# Minibinder designs against a Bacillaceae methylated-DNA--[protein]-cysteine S-methyltransferase

Target sequence: MVGVMATKKRELNKRQMNSPVGPILLIASDEFLYEIIFVSSSTFNKEYYDSMNNNENNEILNESVKQLEEYFRGQRIQFDLPLKVEGTSFQKQAWQALTTIPFGHTISYQEQAQVLGDPKKARAIGGANSKNSLPIIIPCHRVIGKNGKLTGFAGGIDIKEALLKHEEKYYKNVTHP

Starting binder (66 residues): SEEKIRALARELVRLFGPIGESASDILRADLGDEEARDYAEEDAVAIQIYSKDVAETTRRLLAELQ

The predicted pose of the binder on its target:
């Protein structure tokens, strides 16, 4: 016990899960979920994550997989997971604004920037959204360009479109049975 | 810690790309690109924000190195 307290390195575990949008890699400590990564993405850095340990007994990863499976089955529209969000003050403000967008809804980058008090921040908002390490749960896929363009998503346009179609399907089922 | 230093350094690397992209948009607007002109103010605001992010990240990095 004491020797573990002397190490400065936080133990992170990884877990891959299947999903309708392709394989997803989850990264967590014993206390927090840190990252969700789309493995099929052209930006996936396989070498970085290969050094992390799998741990089948990580309770954060177990619960995260459960809730993501429920989300993809249309049984969950909100997540209840302990998240560790790291970034600049502006990035955190941008990501917090994302959490106000309900399941099945979208807003523009300008509308997200208006939540921060200035629609002229829309370009910087797009930059912050592209650095969101917890997509799906922090719903950057719910923000679209003024012309309807699906840009700035870590998993690429195809995954963003799939997530939006998923939410539209289940939102309409709830409101129009 | 070394993990914190590494994370901060990586964030600095990631911040410079968007600065260059926004600056390039402003140059295109100055050279007559009508679409770039429509976004020039947003690009300038973005550069201001990214510059503050660089300064904040650098201050944190310096604190970790001391």
């Amino acid at each position: 016990m004491v020797g573990v307290m002397a190490t400065k390195k936080r133990e992170l575990n990884k877990r891959q899960m299947n999903s309708p949008v392709g394989p997803i890699l989850l990264i967590a400590s014993d206390e927090f979920l840190y990252e969700i990564i789309f493995v099929s993405s052209s930006t996936f850095n396989k070498e970085y994550y290969d050094s992390m340990n799998n741990n089948e007994n990580n309770e954060i990863l177990n619960e995260s997989v459960k809730q993501l499976e429920e989300y993809f089955r249309g049984q969950r529209i909100q997540f209840d997971l302990p998240l560790k969000v790291e970034g600049t003050s502006f990035q955190k403000q941008a990501w917090q604004a994302l959490t106000t967008i309900p399941f099945g809804h979208t807003i523009s980058y300008q509308e997200q920037a208006q939540v921060l008090g200035d629609p002229k921040k829309a370009r910087a908002i797009g930059g912050a959204n592209s650095k969101n390490s917890l997509p799906i749960i922090i719903p950057c896929h719910r923000v679209i360009g003024k012309n309807g363009k699906l840009t700035g998503f870590a998993g690429g346009i195809d995954i963003k479109e799939a997530l939006l179609k998923h939410e539209e399907k289940y939102y309409k089922n709830v409101t129009h049975p | 810690s070394e993990e914190k230093i590494r994370a901060l350094a990586r964030e600095l690397v990631r911040l410079f790309g968007p600065i260059g992209e926004s600056a390039s948009d402003i140059l295109r607007a100055d050279l007559g690109d009508e679409e770039a002109r429509d976004y020039a103010e947003e690009d300038a605001v973005a550069i201001q924000i990214y510059s503050k992010d660089v300064a904040e990240t650098t201050r944190r990095l310096l604190a970790e190195l001391q």

All structures and binding effects described here were predicted by computer rather than measured.

## R14Q+E41S+Y50P+E56K

Predicted binding strength for R14Q+E41S+Y50P+E56K was lower than for the starting binder, which remained the running best. Originally, the binder's R14 grazed target K131, E41 lay against target K120, Y50 rested on target A124, and E56 hydrogen-bonded to target S89. The variant could not be placed reliably. Proline may have disrupted the binder's second helix, and lysine cannot accept hydrogen bonds as glutamate does, but the changes were not separated.

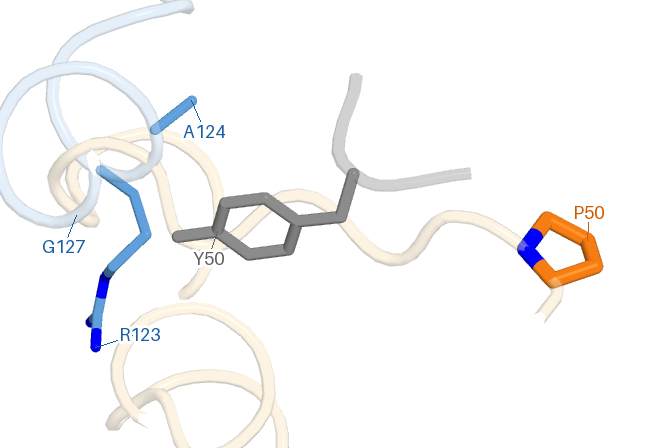
Y50P laid onto the earlier pose near target R123, A124 and G127, with the old side chain gray, the new one orange and target residues blue. Here and below, any dashes link polar atoms that lie close in one sampled model; some don't hold up in repeat predictions, and the text doesn't count them.

## D43Q

D43Q was a predicted downgrade to binding. The binder's D43 had formed a salt bridge with target R123, and with glutamine there was no dependable pose. Losing the charge while lengthening the side chain probably made a poorer fit to this arginine.

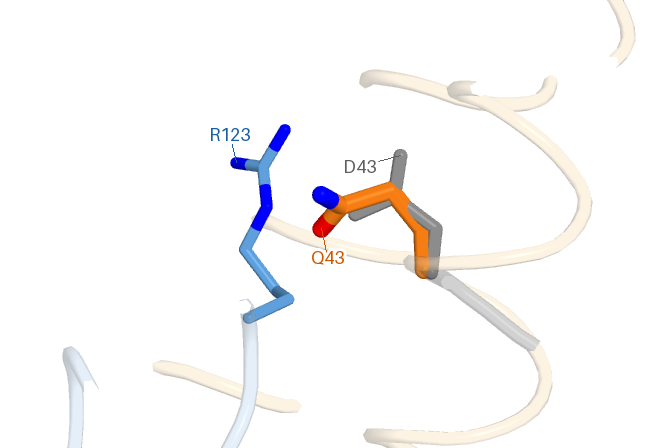
D43Q laid onto the earlier pose beside target R123.

## E41W+E56Y+R60N

Against the running best, E41W+E56Y+R60N lost on predicted affinity. The binder's E41 had touched target K120, while E56 and R60 had hydrogen-bonded to target S89 and the G87 backbone, respectively. The new arrangement was uncertain. Aromatic rings may have replaced the acids poorly, and asparagine may have been too short to reach G87.

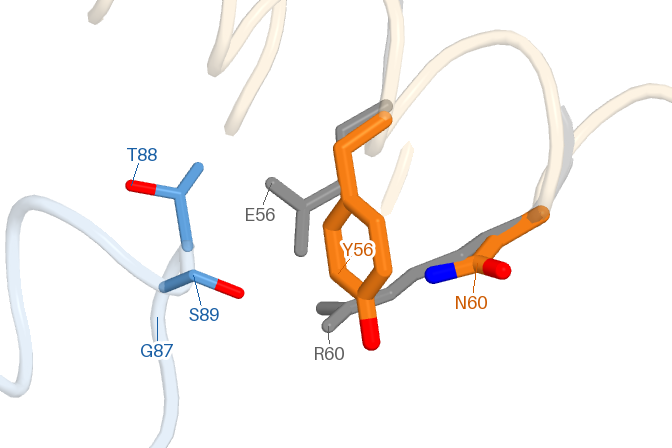
E56Y and R60N laid onto the earlier pose near target G87, T88 and S89.

## E11Q+L15F+Y50A+E56R

For this binder, E11Q+L15F+Y50A+E56R was predicted to hinder binding. The binder's E11 had hydrogen-bonded to target Q91, which L15 only brushed. Y50 had covered target A124, and E56 had engaged target T88 and S89. No convincing pose emerged. Removing the ring at binder position 50 or reversing the charge at 56 could each have contributed.

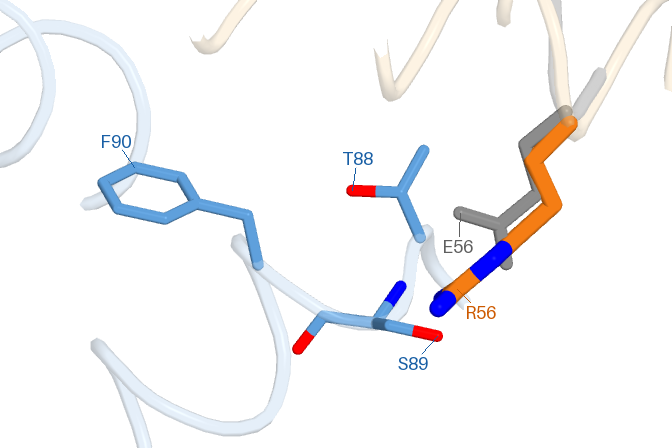
E56R laid onto the earlier pose near target T88, S89 and F90.

## Y50N

Y50N destabilized the modelled complex with the target. The binder's Y50 had leaned on target A124, and the asparagine variant had no well-defined placement. This single change suggested that a small polar side chain could not replace the ring's broad contact with a nonpolar spot.

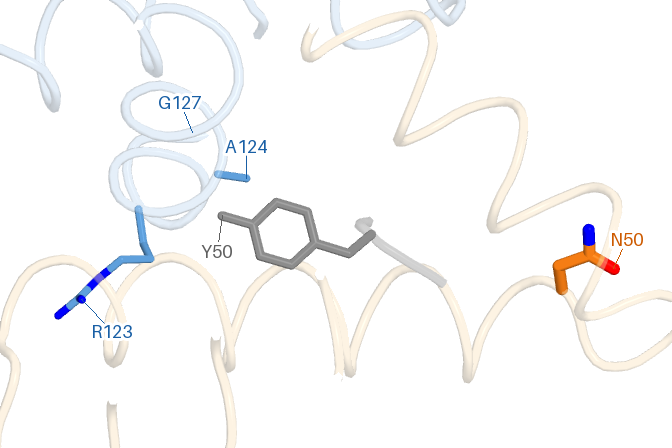
Y50N laid onto the earlier pose near target R123, A124 and G127.

## P18Q+Y50H+R60K

With P18Q+Y50H+R60K introduced, binding was expected to weaken. The binder's P18 had been at the fringe of target K131, Y50 on target A124, and R60 at the backbone of target G87. The pose became unreliable. Histidine kept a ring and lysine a positive charge, but their smaller surface and shorter reach may have been insufficient.

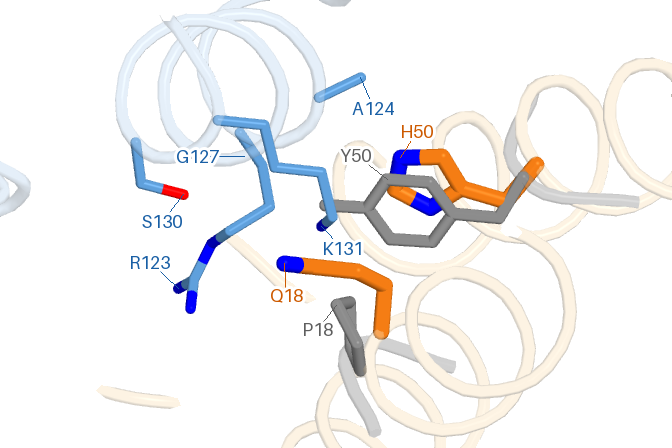
Y50H and P18Q laid onto the earlier pose near target R123, A124, G127 and K131.

## L15A

Predicted binding strength for L15A was higher than for the running best, and the change was carried forward. The binder's L15 had barely reached target Q91, and A15 was just as marginal at target T88. However, the whole binder shifted. Its E11 traded a hydrogen bond to target Q91 for contact with T88, its R14 met target E86, and its E21 formed a salt bridge with target K131. Binder I49 and E56 lost their packing against target A124 and T88, respectively. The benefit probably came from repositioning rather than from the alanine's own contact.

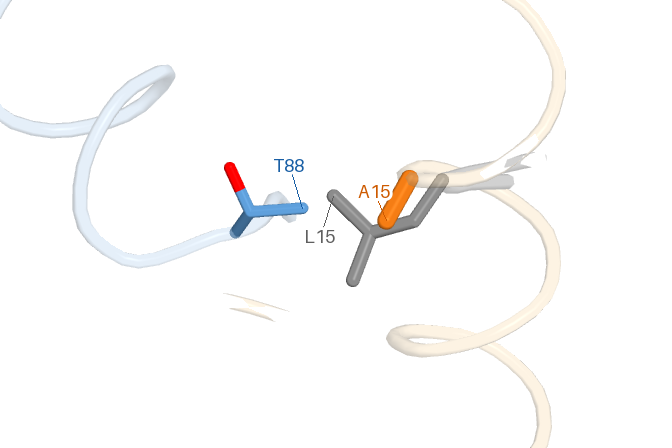
L15A near target T88, with the old binder laid onto the new pose.

## E11M+R14W+P18Q

E11M+R14W+P18Q was a large predicted upgrade to binding and became the running best. The pose moved again. Binder position 11 left target G87 and T88 and, as methionine, settled against Q91 and K131. Position 14 gave up a salt bridge with target E86 and, as tryptophan, lay over G127 and K131. Binder Q18 made no lasting contact, where proline had skimmed target Q91.

Glycine leaves a helix surface open to a flat ring, and lysine's hydrocarbon stem can accommodate nonpolar neighbors, so M11 and W14 plausibly worked together, though neither was tested alone. Binder I49 and E56 also regained their packing on target A124 and T88, while the bridge from E21 to target K131 disappeared.

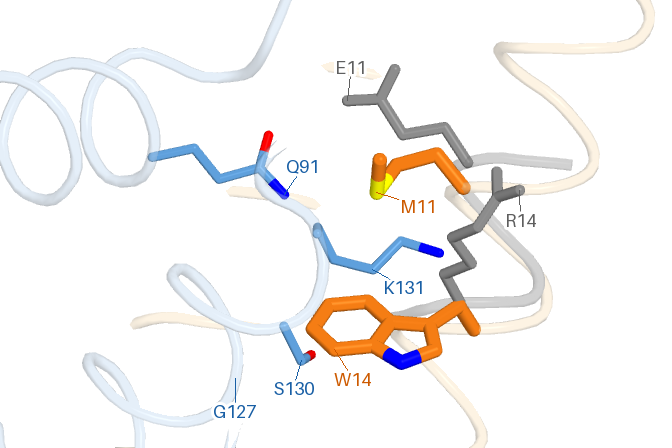
R14W and E11M near target Q91, G127 and K131, with the old binder laid onto the new pose.

## E21Q+S22W+E41D+R60Y

Against the running best, E21Q+S22W+E41D+R60Y lost heavily on predicted affinity. Binder positions 21 and 22 had both grazed target R123. W22 now pressed against it, while Q21 had no steady partner. The shorter D41 lost the salt bridge to target K120, and Y60 lost the hydrogen bond to target G87. The binder also shifted, pulling M11 off target K131 and I49 off target A124. The added contacts around R123 apparently did not compensate.

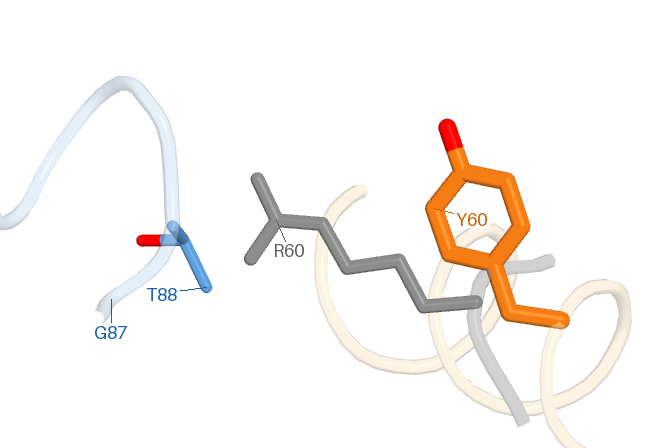
R60Y near target G87 and T88.

## E3R+E42I+V45F

For this binder, E3R+E42I+V45F was predicted to hinder binding greatly. The binder's E3 had lightly touched target K9, E42 had lain along target K120, and V45 had sat against K120 and K121. The variant found no reliable pose. Removing acids near lysines probably weakened attraction, and phenylalanine may have crowded the space that valine occupied.

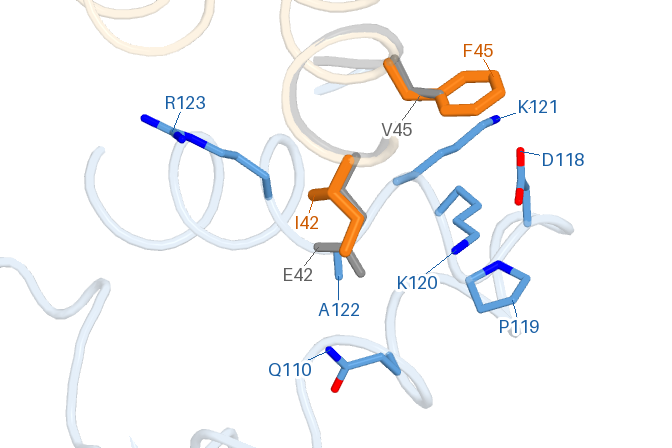
E42I and V45F laid onto the earlier pose near target P119, K120, K121 and R123.

## D38S+E42Q+Y50H

D38S+E42Q+Y50H strongly destabilized the modelled complex. The binder's D38 had formed a salt bridge with target K120, E42 had touched the same lysine, and Y50 had contacted target A124. The variant's placement was uncertain. Neutralizing both acids may have been costly, but their effect could not be separated from that of the histidine.

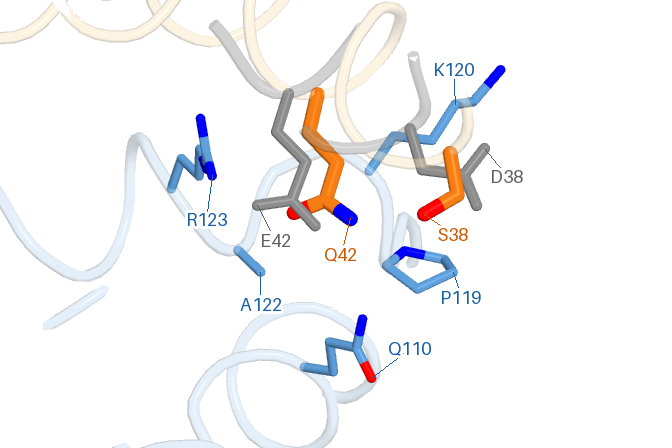
E42Q and D38S near target Q110, K120 and R123.

## D25E+Y50F+R60K

With D25E+Y50F+R60K introduced, binding was expected to weaken sharply. Binder F50 kept the contact with target A124, but E25 lost the salt bridge to target R123 and K60 lost the hydrogen bond to target G87. Binder M11 also slipped off target K131. Both charges were preserved, which suggested that side-chain geometry mattered, although a role for the missing tyrosine hydroxyl remained possible.

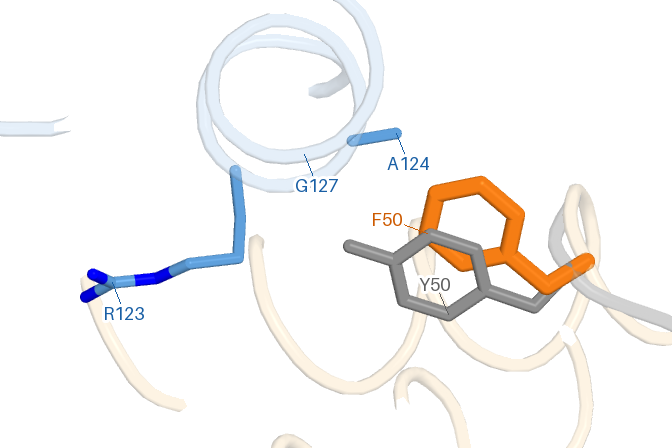
Y50F near target R123, A124 and G127.

## K4E+V13I+D38N+D43S

Predicted binding strength for K4E+V13I+D38N+D43S was higher than for the running best, so all four changes were kept. Binder E4 formed a salt bridge with target R10, where lysine had made no steady contact. Position 13 had no stable target partner before or after. N38 gave up the salt bridge to target K120, whereas S43 replaced the bridge to target R123 with a hydrogen bond and close packing. Binder Y39 also began to hydrogen-bond to and lean on R123.

Unlike the glutamine tried at binder position 43, the small serine may have left room for this arrangement. The background had changed too, and no single change could be credited.

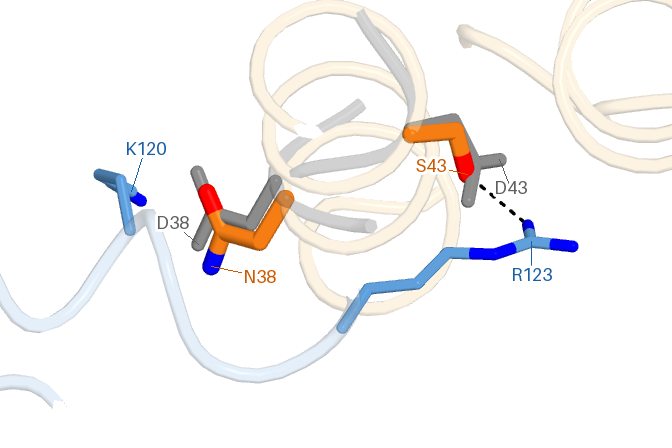
D43S and D38N near target K120 and R123.

## Y50D+D53V+R60T

Y50D+D53V+R60T was a large predicted downgrade to binding. By now, the binder's Y50 only skimmed target R123, A124 and G127, and R60 only brushed target G87 and T88, but D53 hydrogen-bonded to T88. No trustworthy pose remained. Valine's side chain cannot make that bond, which offered one explanation alongside the shortening at positions 50 and 60.

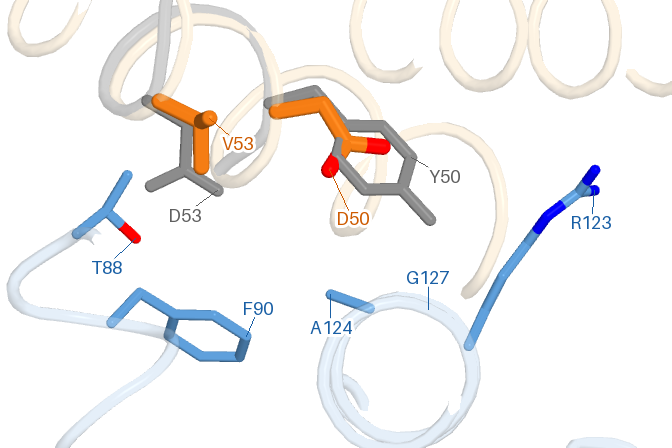
D53V and Y50D laid onto the earlier pose near target T88, F90, R123 and A124.

## K52E

Against the running best, K52E roughly tied on predicted affinity and was not adopted. Neither lysine nor glutamate at binder position 52 had a steady target contact, consistent with the charge reversal doing little.

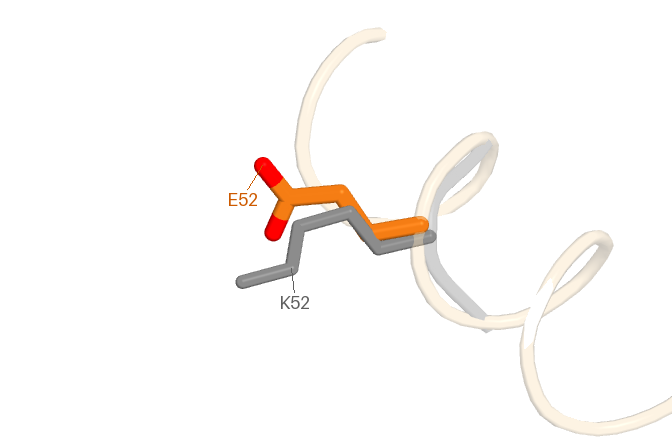
K52E, with no target residue close enough to be drawn.

## A15L+K52E+R59E

For this binder, A15L+K52E+R59E was predicted to help binding, and it became the running best. None of these binder positions made persistent target contact before or after, although binder E56 gained packing against target S89. Direct contacts did little to explain the result. A more negative binder may have suited the target's basic patch, but K52E alone had been neutral. The return of leucine showed that A15 was dispensable in this background.

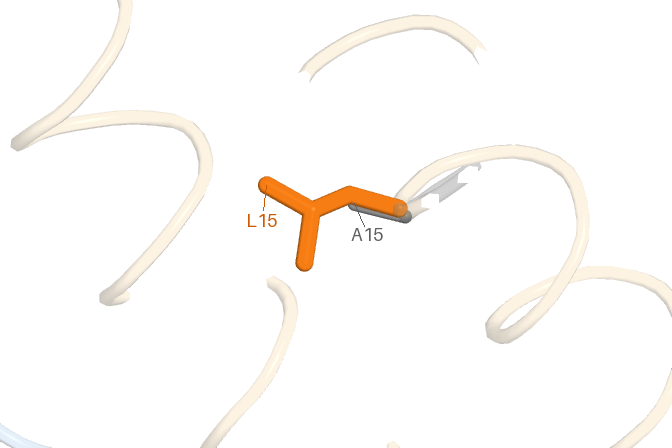
A15L, with no target residue close enough to be drawn.

## D25E+I49L+R60N

D25E+I49L+R60N markedly destabilized the modelled complex and was discarded. Binder E25 kept the salt bridge with target R123 this time, and L49 touched target F90, K121 and A124, as isoleucine had. However, N60 no longer reached target G87, and binder S22 lost a hydrogen bond to target R123. New contacts from binder E3 to target Y48 and binder Y50 to target A124 did not offset this. The lost bonds may have contributed, but the contacts only partly explained so large a drop.

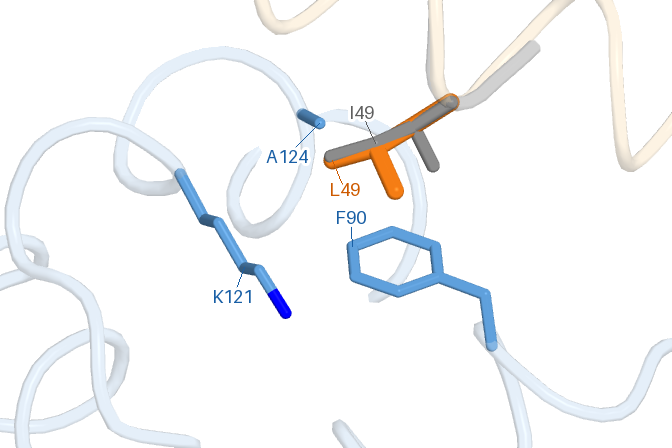
I49L near target F90, K121 and A124.

## The resulting binder

The overall best was the design produced by A15L+K52E+R59E. It differed from the start by K4E+E11M+V13I+R14W+P18Q+D38N+D43S+K52E+R59E and had a confidently modelled interface, with far stronger predicted binding.

Final sequence: SEEEIRALARMLIWLFGQIGESASDILRADLGDEEARNYAEESAVAIQIYSEDVAETTERLLAELQ

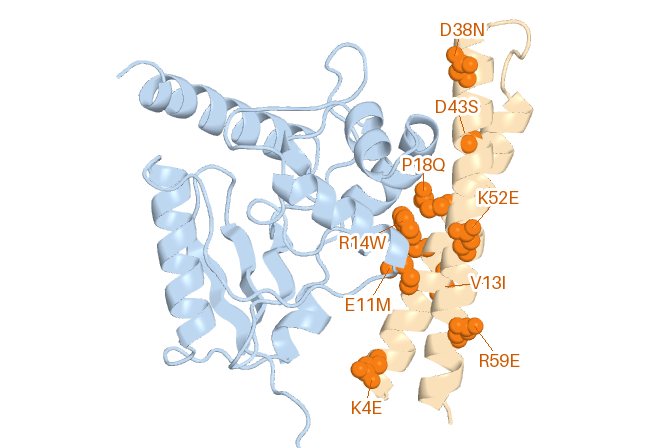
The whole final complex, with the target pale blue, the binder pale orange and side chains that differ from the start as orange spheres.

## What the target wants from a binder

The predictions favored nonpolar packing combined with precisely placed polar groups. On the binder's first helix, M11 and W14 covered the target's Q91, G127 and K131. On the second, compact V45 and A46 and branched I49 fitted the target surface formed by F90, K120, K121, R123 and A124.

Target K120 was paired with the binder's acidic E41 and E42. Target R123 was held by binder D25 and the hydroxyls of S22, Y39 and S43. At target G87 to S89, the favored partners were hydrogen-bonding acids at binder positions 53 and 56 and a long arginine at 60, even though that arginine lay near the like-charged target K92.

The predictions argued against glutamine at binder position 43 and against replacing Y50, despite its light contact in later designs. Designs that altered E41, E42 or E56, enlarged V45, lengthened D25 or replaced R60 also fared worse. Those changes always came with others, so they are less certain cautions than the isolated D43Q and Y50N.